# Designing a minibinder for a putative membrane protein from Actinomycetota

A tryptophan sits in a loop of this target, at the entrance to a short stretch of strand. With a leucine-rich helical segment and the arginine-bearing N-terminus, it forms the site studied here. The target is a putative membrane protein from Actinomycetota, and the sequence may represent just one domain. All structures and binding effects below come from computation, and none has been measured.

Target sequence: MRRVQKSSCVSVVVDAPVDDVWRVIADVRRTGEWSHECRSGEWLDGADAAAPGVRFRGRNRARWWRWTRTCRIVVADPPSELVWRTVPTRLIPDSTEWRIRLAPEGGGTRITQSFEVVRAPRLLDPVYALLIPDHRDRDARLTDDLRRIGAVAAGRGVPL

Starting binder: MEYDTEELKFLKFALQWIIRQAEEQAKTGKAVGGILFLNPEKIRKEFEELIKKLEKELERRAQ

A model of the two together, with the target as the first chain:
């Protein structure tokens, strides 16, 4: 059983303008259109757009269970950069920083998504590796997510 | 296996704990601590098999 993946960075070029891609990724309510894990998102505390300090809740699904995660926006620099962190709780004490960067490339957009686990108890690593297999190697699913973002932004995407 | 004995002991404890929470959900019909278990009986069966494999590996390391 391999160790859980603590960081990664994947990149694709998609056939959609940067601003269209930004409108998909920055609206957390649209996350379910492209993410392999997050089924839906909602803004918290009366927020309606991404900005530093704003919170949102993601509703996630894996093979055996569903759970929610509260997240906080760290950076929202349209149209080029979105950063958020998962907020640790007593039941789910890990925290991961997620980053999406957008840059024009050719007639489309380069989407770069990275993550770094910034907090996790070491004894939980085998639990995550066994019970959430994507945490051992997320690159392929994350790359598929990015391709799906591009399709959604171009008006071609149907999730699933 | 890349994990040490303490990590595997904790994994066994975590699997047992998850089975107990899934059984509690089955009894009450309510999510436990913000987690909704999708199929408690299948979790019990599959996780009990994993626990048996872990017990064999832990016993092997103790020899």
């Amino acid at each position: 059983m391999r160790r859980v993946q603590k960081s990664s960075c994947v990149s694709v070029v998609v056939d959609a303008p940067v601003d269209d891609v930004w409108r998909v990724i920055a609206d957390v309510r649209r996350t379910g259109e492209w993410s392999h894990e997050c089924r839906s998102g909602e803004w918290l505390d009366g927020a309606d757009a991404a900005a530093p300090g704003v919170r949102f809740r993601g509703r996630n699904r894996a093979r055996w269970w569903r759970w929610t995660r509260t997240c906080r926006i760290v950076v929202a620099d349209p149209p080029s950069e979105l950063v958020w962190r998962t907020v640790p709780t007593r039941l789910i004490p890990d925290s991961t920083e997620w980053r999406i960067r957008l840059a024009p490339e050719g007639g489309g957009t380069r989407i770069t998504q990275s993550f770094e686990v910034v907090r996790a108890p070491r004894l939980l690593d085998p639990v995550y590796a066994l019970l959430i297999p994507d945490h051992r190697d997320r690159d392929a699913r994350l790359t598929d997510d990015l391709r799906r973002i591009g399709a959604v932004a171009a008006g071609r995407g149907v999730p699933l | 296996m890349e994990y040490d004995t303490e990590e595997l002991k904790f994994l066994k404890f975590a699997l047992q704990w998850i089975i107990r929470q899934a059984e509690e959900q089955a009894k009450t019909g309510k999510a436990v601590g913000g987690i909704l278990f999708l199929n408690p009986e299948k979790i019990r069966k599959e996780f009990e098999e994993l626990i048996k494999k872990l017990e064999k590996e832990l016993e092997r390391r103790a020899q």

That tryptophan is target W64. The 63-residue binder approaches the site with an N-terminal loop, two helices and a short strand. Each candidate is built from the baseline, the best design so far, and compared with it. Changes always refer to binder positions.

## The N-terminal loop and nonpolar core

Y3W, in the binder's N-terminal loop, is predicted to be neutral, so the baseline stays. The tyrosine lies against target M1, R2, R3, D125, P126 and A129 and hydrogen-bonds to the backbone of target R2 and V4. Tryptophan gives up those bonds and target M1 but keeps the remaining packing. A broad aromatic face may matter more here than those particular bonds.

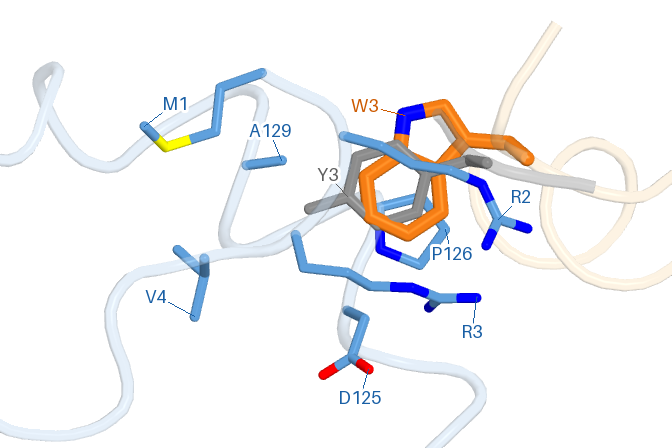
Binder change Y3W near target R2, R3, D125 and P126, with the old side chain gray, the new one orange and target residues blue. Throughout, dashed lines are the polar contacts of just the one model drawn; only those that persist from model to model count as bonds in the text.

With L11A/I18Y/F37H, computed binding goes down, and the candidate is dropped. In the baseline, first-helix L11 covers target P126, V127 and L130, I18 grazes target W65 and L131, and strand residue F37 rests on target W65. The candidate has no reliable modelled placement. Less nonpolar packing is a plausible cause, but no single change can be blamed.

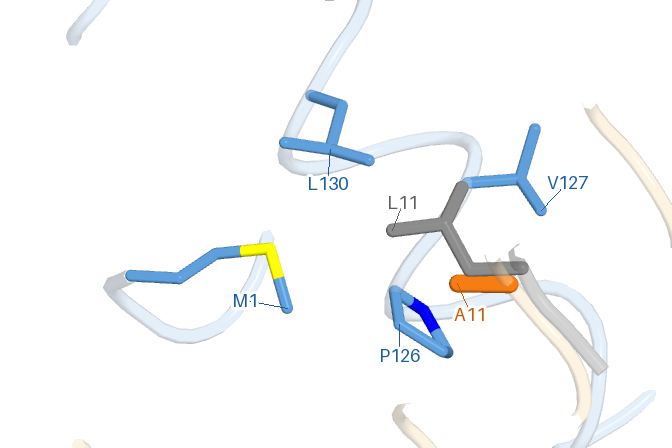
Binder change L11A beside target M1, P126, V127 and L130.

## The tryptophan loop and the binder's second helix

L38A/L50E gives a predicted gain. In the loop after the binder's strand, A38 keeps the backbone hydrogen bond and packing with target W64 but loses leucine's contact with target W65 and R66. In the second helix, E50 still touches target L130, presumably through its methylene groups. Elsewhere, binder Y3 gains a hydrogen bond to target D125, and binder I18 settles against target L131. The local contacts do not explain the gain or show which change supplies it. Both enter the baseline.

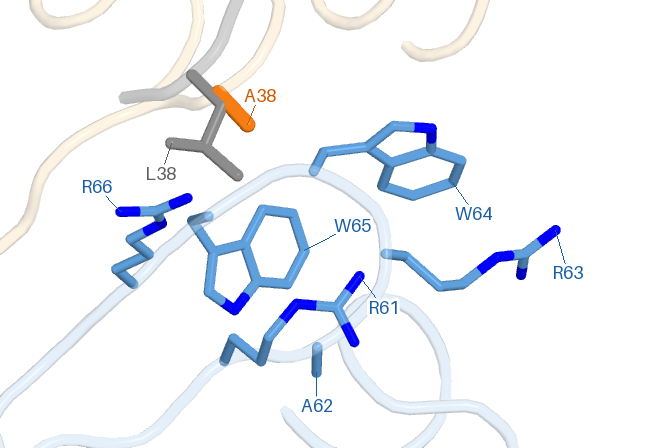
Binder change L38A alongside target R63, W64, W65 and R66.

E46R, in the second helix, is predicted to be deleterious and is not kept. Glutamate lies against target W64, whereas arginine leaves that ring and only brushes target L130. Lost packing may be responsible, and a positive charge is probably also a poor neighbor for target R63.

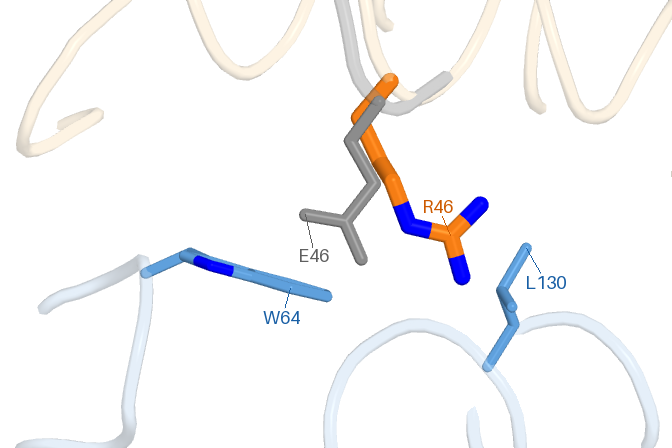
Binder change E46R with target W64 and L130.

## The N-terminal loop and first helix

Y3N/E7Q brings a large predicted loss, leaving the baseline as it is. Binder Y3 bridges the target's N-terminus and helical segment, while first-helix E7 forms salt bridges with target R3 and R122. The two amides offer neither an aromatic ring nor a negative charge. Either omission could matter, but the candidate's position is too uncertain to read new contacts.

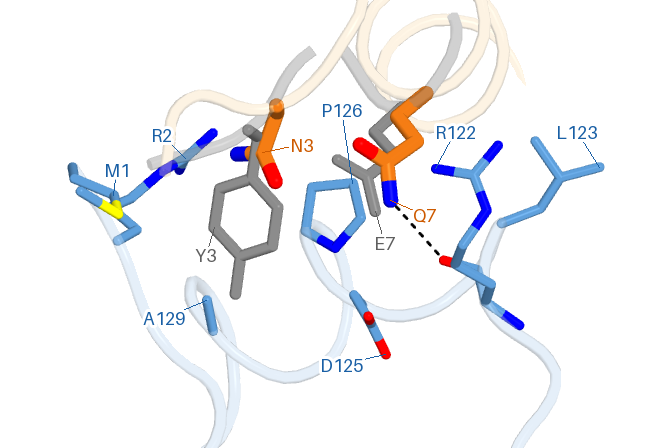
Binder changes Y3N/E7Q among target M1, R2, R122, D125 and P126.

Computed binding falls sharply with E7D/F37Y, which is also discarded. Aspartate keeps the charge at binder position 7 but is one methylene shorter, and it touches target P126 instead of pairing with target R3 and R122. Binder Y3 also loses its bond to target D125. In the strand, Y37 rests on target W65 as phenylalanine does. Insufficient reach at position 7 is the likelier explanation, although the added hydroxyl at 37 is not tested separately.

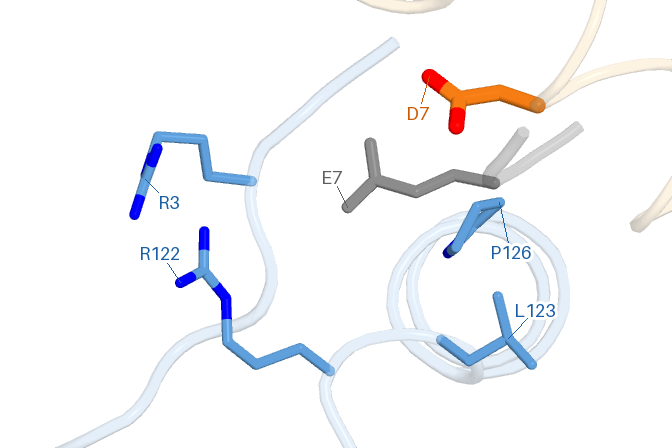
Binder change E7D near target R3, R122, L123 and P126.

For A14F/L15V, both in the first helix, the result is a predicted loss, and the baseline holds. F14 adds target L131 to alanine's contact with target V127, but the shorter V15 nearly loses target L130. Binder I18 leaves target L131, and binder L36 loses its backbone hydrogen bond to target R66. The new ring may displace its neighbors, so an added contact need not improve the overall fit.

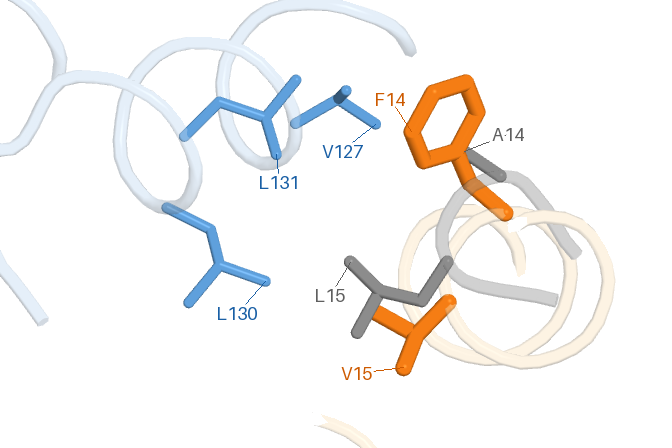
Binder changes A14F/L15V facing target V127, L130 and L131.

Y3L/E6S/F47I is predicted to be strongly deleterious and is set aside. It removes the ring at binder position 3, the first-helix carboxylate that pairs with target R122, and the second-helix phenylalanine that touches target W64, W65 and L131. No dependable arrangement emerges for the complex, so the cost cannot be divided among these separate patches.

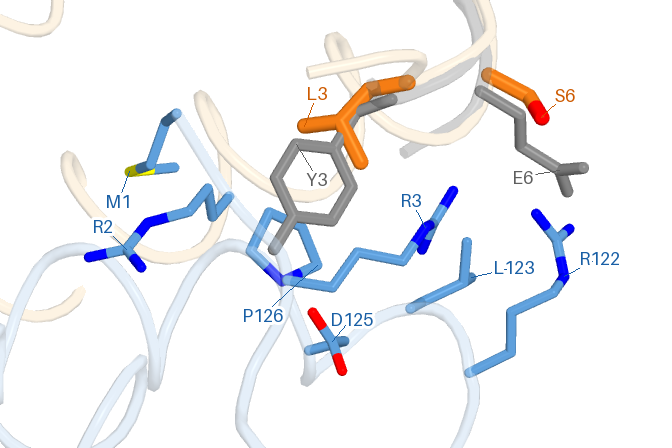
Binder changes Y3L/E6S, laid onto the baseline's pose, near target R2, R3, R122, L123 and D125.

## The strand and its flanking helices

E50V sends computed binding far down, so glutamate stays. Both side chains touch target L130, but with valine, binder F10 and A14 lose target V127 and binder Y3 loses its bond to target D125. The local contact does not explain this. Valine is short, branches close to the backbone and favors helices less than glutamate or the original leucine, which may alter how the binder sits.

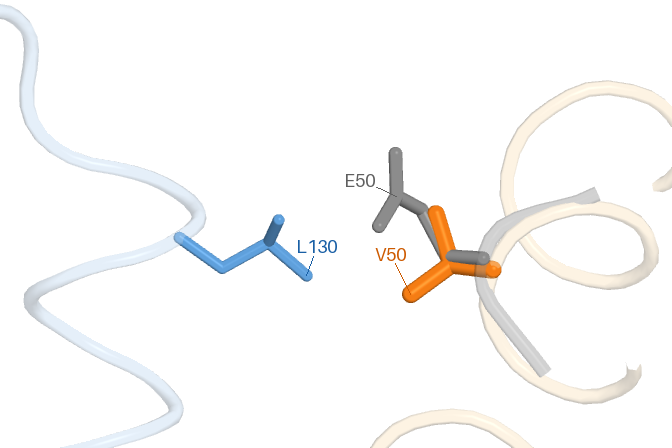
Binder change E50V next to target L130.

With L36K/K42G/F47M, computed binding goes up. Strand residue K36 keeps the backbone hydrogen bond to target R66, which needs no particular side chain. In the second helix, G42 gives up lysine's contact with target W64, and M47 retains target W64 and L131 but not W65. Binder E46 gains a salt bridge to target R63, while binder L11 and W17 pick up target L130 and L91, respectively. Removing a positive charge near target R63 may help, as may methionine's flexibility, but neither is isolated. All three changes join the baseline.

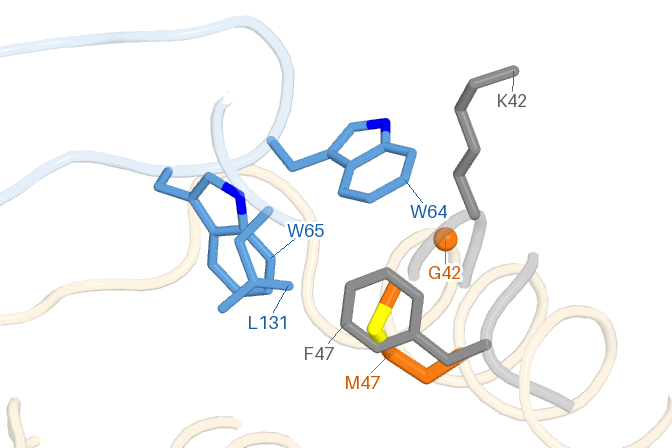
Binder changes F47M/K42G with target W64, W65 and L131.

E6K/I18V, in the first helix, yields a predicted loss and goes no further. K6 still touches target L123, but replaces a salt bridge to target R122 with a like charge. The smaller V18 keeps target W65 and loses target L131. Charge reversal and reduced packing could both contribute.

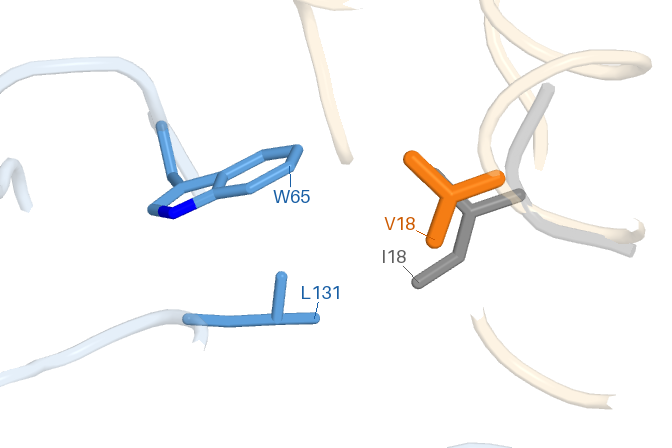
Binder change I18V beside target W65 and L131.

Y3L/E46W produces a large predicted loss, and the baseline is unchanged. Binder L3 retains only target P126 from tyrosine's contacts, and neighboring binder E2 loses its backbone bond to target R3. Binder W46 touches target W64 and L131 but cannot form glutamate's salt bridge to target R63. Added nonpolar surface apparently fails to make up for these losses.

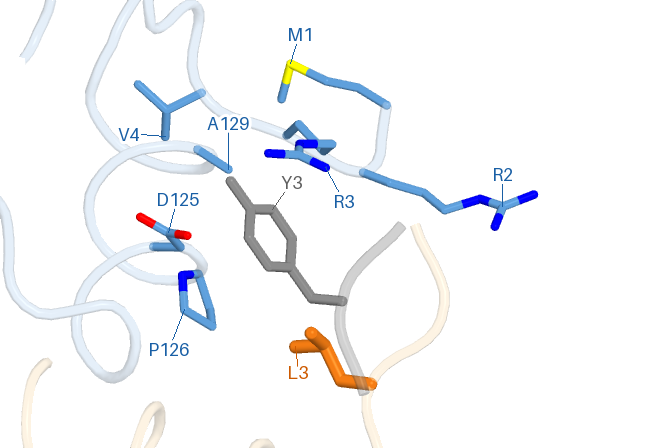
Binder change Y3L amid target M1, R2, R3, D125 and P126.

A38M is predicted to be beneficial and is carried into the baseline. In this background, the loop alanine makes only glancing contact with target W64 and R66. Methionine packs against target W64, W65 and R66 and restores the backbone hydrogen bond to target W64. As a lone change, it can take the credit, probably because its flexible chain fills the space. The original leucine makes similar contacts, so the earlier predicted gain with L38A/L50E need not reflect a preference for alanine.

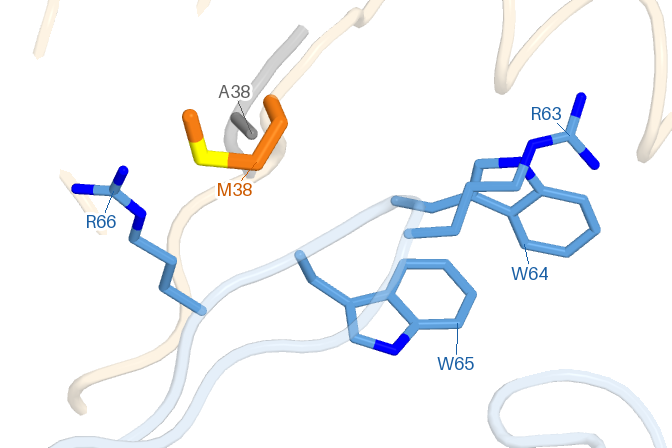
Binder change A38M alongside target R63, W64, W65 and R66.

## Along the target's helical segment and N-terminus

Under Y3E/I18V, computed binding drops steeply, and neither change is retained. Binder E3 touches only target M1 and bonds to its backbone, abandoning target R3, D125 and P126. Binder D4 also loses its salt bridge to target R122. Binder V18 keeps isoleucine's contact with target L131, so suspicion falls mainly on position 3, where a carboxylate may be repelled by target D125.

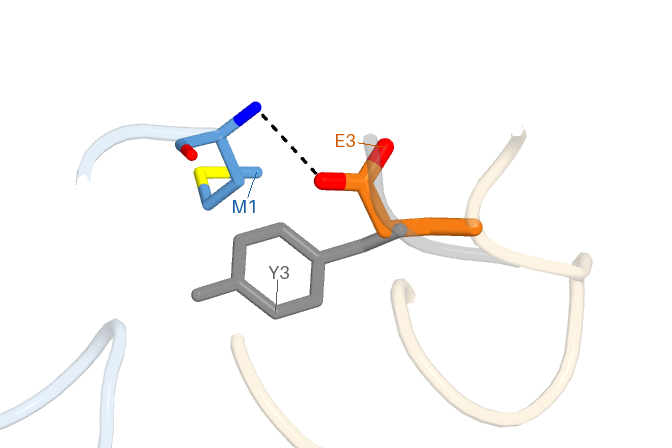
Binder change Y3E near target M1, with the old binder laid onto the new pose.

E50G is predicted to be highly deleterious, and glutamate again remains. Glycine has no lasting contact with the target, giving up target L130, and binder Y3 loses its bond to target D125. Together with the valine result, this suggests that position 50 needs a longer side chain that also supports the helix.

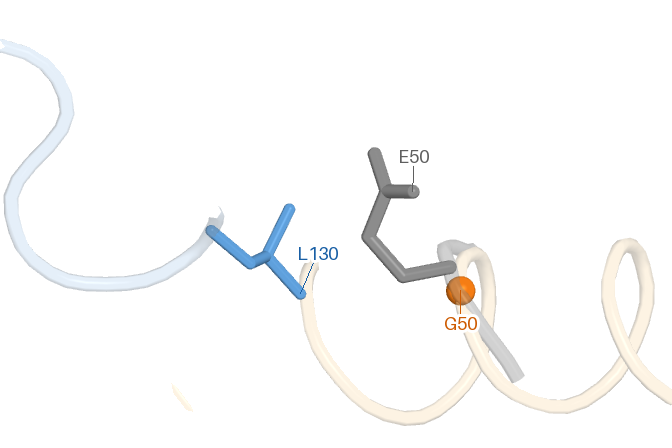
Binder change E50G next to target L130.

A large predicted loss follows from F10V, which is rejected. The first-helix phenylalanine spans target L123, L124 and V127, whereas valine reaches only L123. Both residues are nonpolar, so this single change points to size and shape: the ring probably covers a patch that valine leaves exposed.

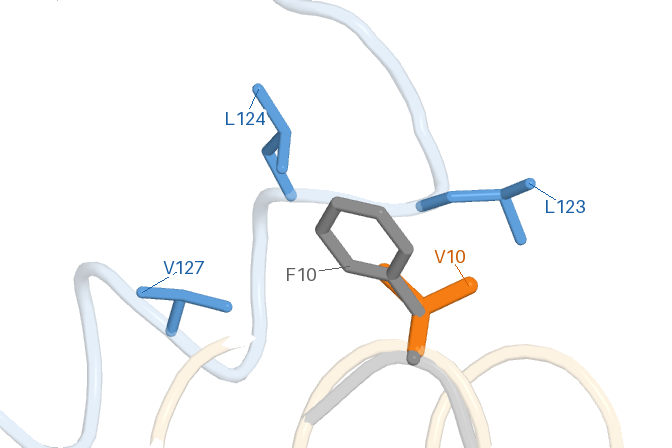
Binder change F10V facing target L123, L124 and V127.

Y3V/L11M lowers computed binding greatly and does not replace the baseline. Binder V3 touches only target M1, without tyrosine's hydrogen bonds, and binder E2 again loses its backbone bond to target R3. Binder M11 preserves leucine's packing on target P126 and V127 and adds target M1. The missing ring is the more likely cause, though the changes are only tested together.

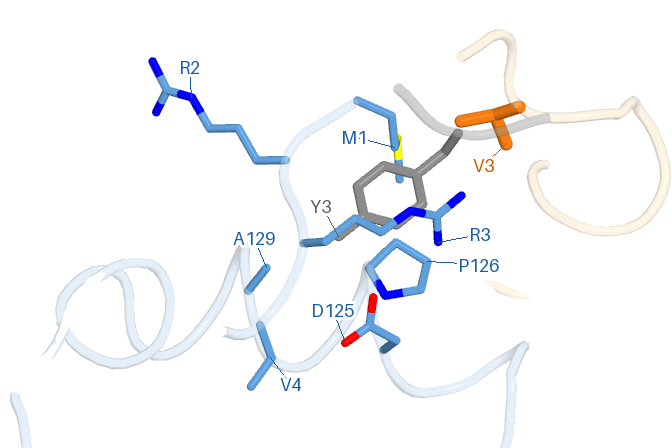
Binder change Y3V among target M1, R2, R3, D125 and P126.

E7H/K36L/I43V carries a large predicted loss and is not adopted. Histidine removes the carboxylate paired with target R3 and R122, leucine restores the original strand residue, and valine shortens a second-helix side chain lying against target W64 and W65. The candidate cannot be placed with confidence, so the missing salt bridges are only one possible explanation.

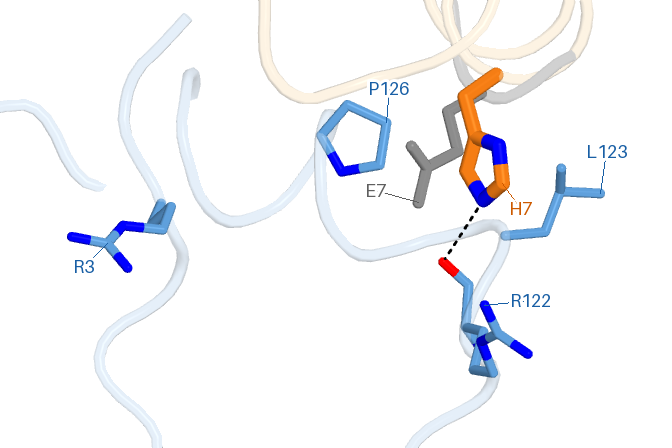
Binder change E7H near target R3, R122, L123 and P126.

## The interface as a whole

The best design carries L36K/L38M/K42G/F47M/L50E. Its computed binding is far better than that of the starting binder, and its interface is predicted with confidence.

Final binder: MEYDTEELKFLKFALQWIIRQAEEQAKTGKAVGGIKFMNPEGIRKEMEEEIKKLEKELERRAQ

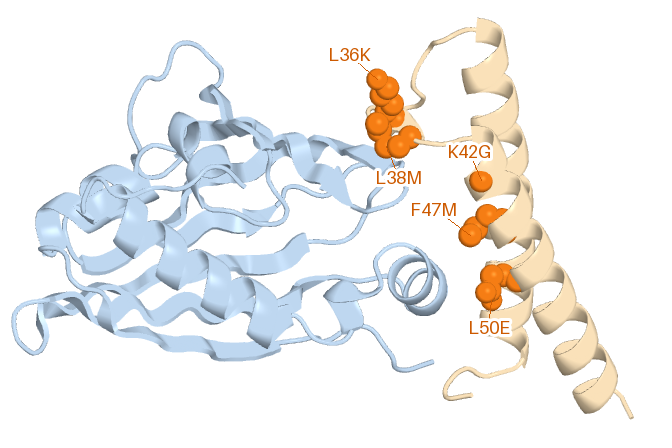
The final complex, with the target pale blue, the binder pale orange and side chains that differ from the start as orange spheres.

The predictions favor an aromatic residue, tyrosine or tryptophan, at binder position 3, between the target's N-terminus and P126. They also favor acidic residues facing the target's arginines: binder D4, E6 and E7 at target R122, with E7 also reaching target R3, and binder E46 at target R63. Much of the evidence for positions 3, 6 and 7 comes from combined changes, and position 4 is untested.

Along the target's helical segment, the predictions favor a large nonpolar side chain such as binder F10, supported by L11, a small A14, L15, I18 and M47. Binder E50 lies against target L130. At the target's strand, backbone bonds from binder G34, K36 and M38 set the register, while binder F37, M38 and I43 cover target W65 and, for the latter two, W64.

The changes to avoid, according to these predictions, are nonaromatic residues at binder position 3, a shortened or neutralized acid at 7, positive charge at 6 or 46, valine at 10, and valine or glycine at 50.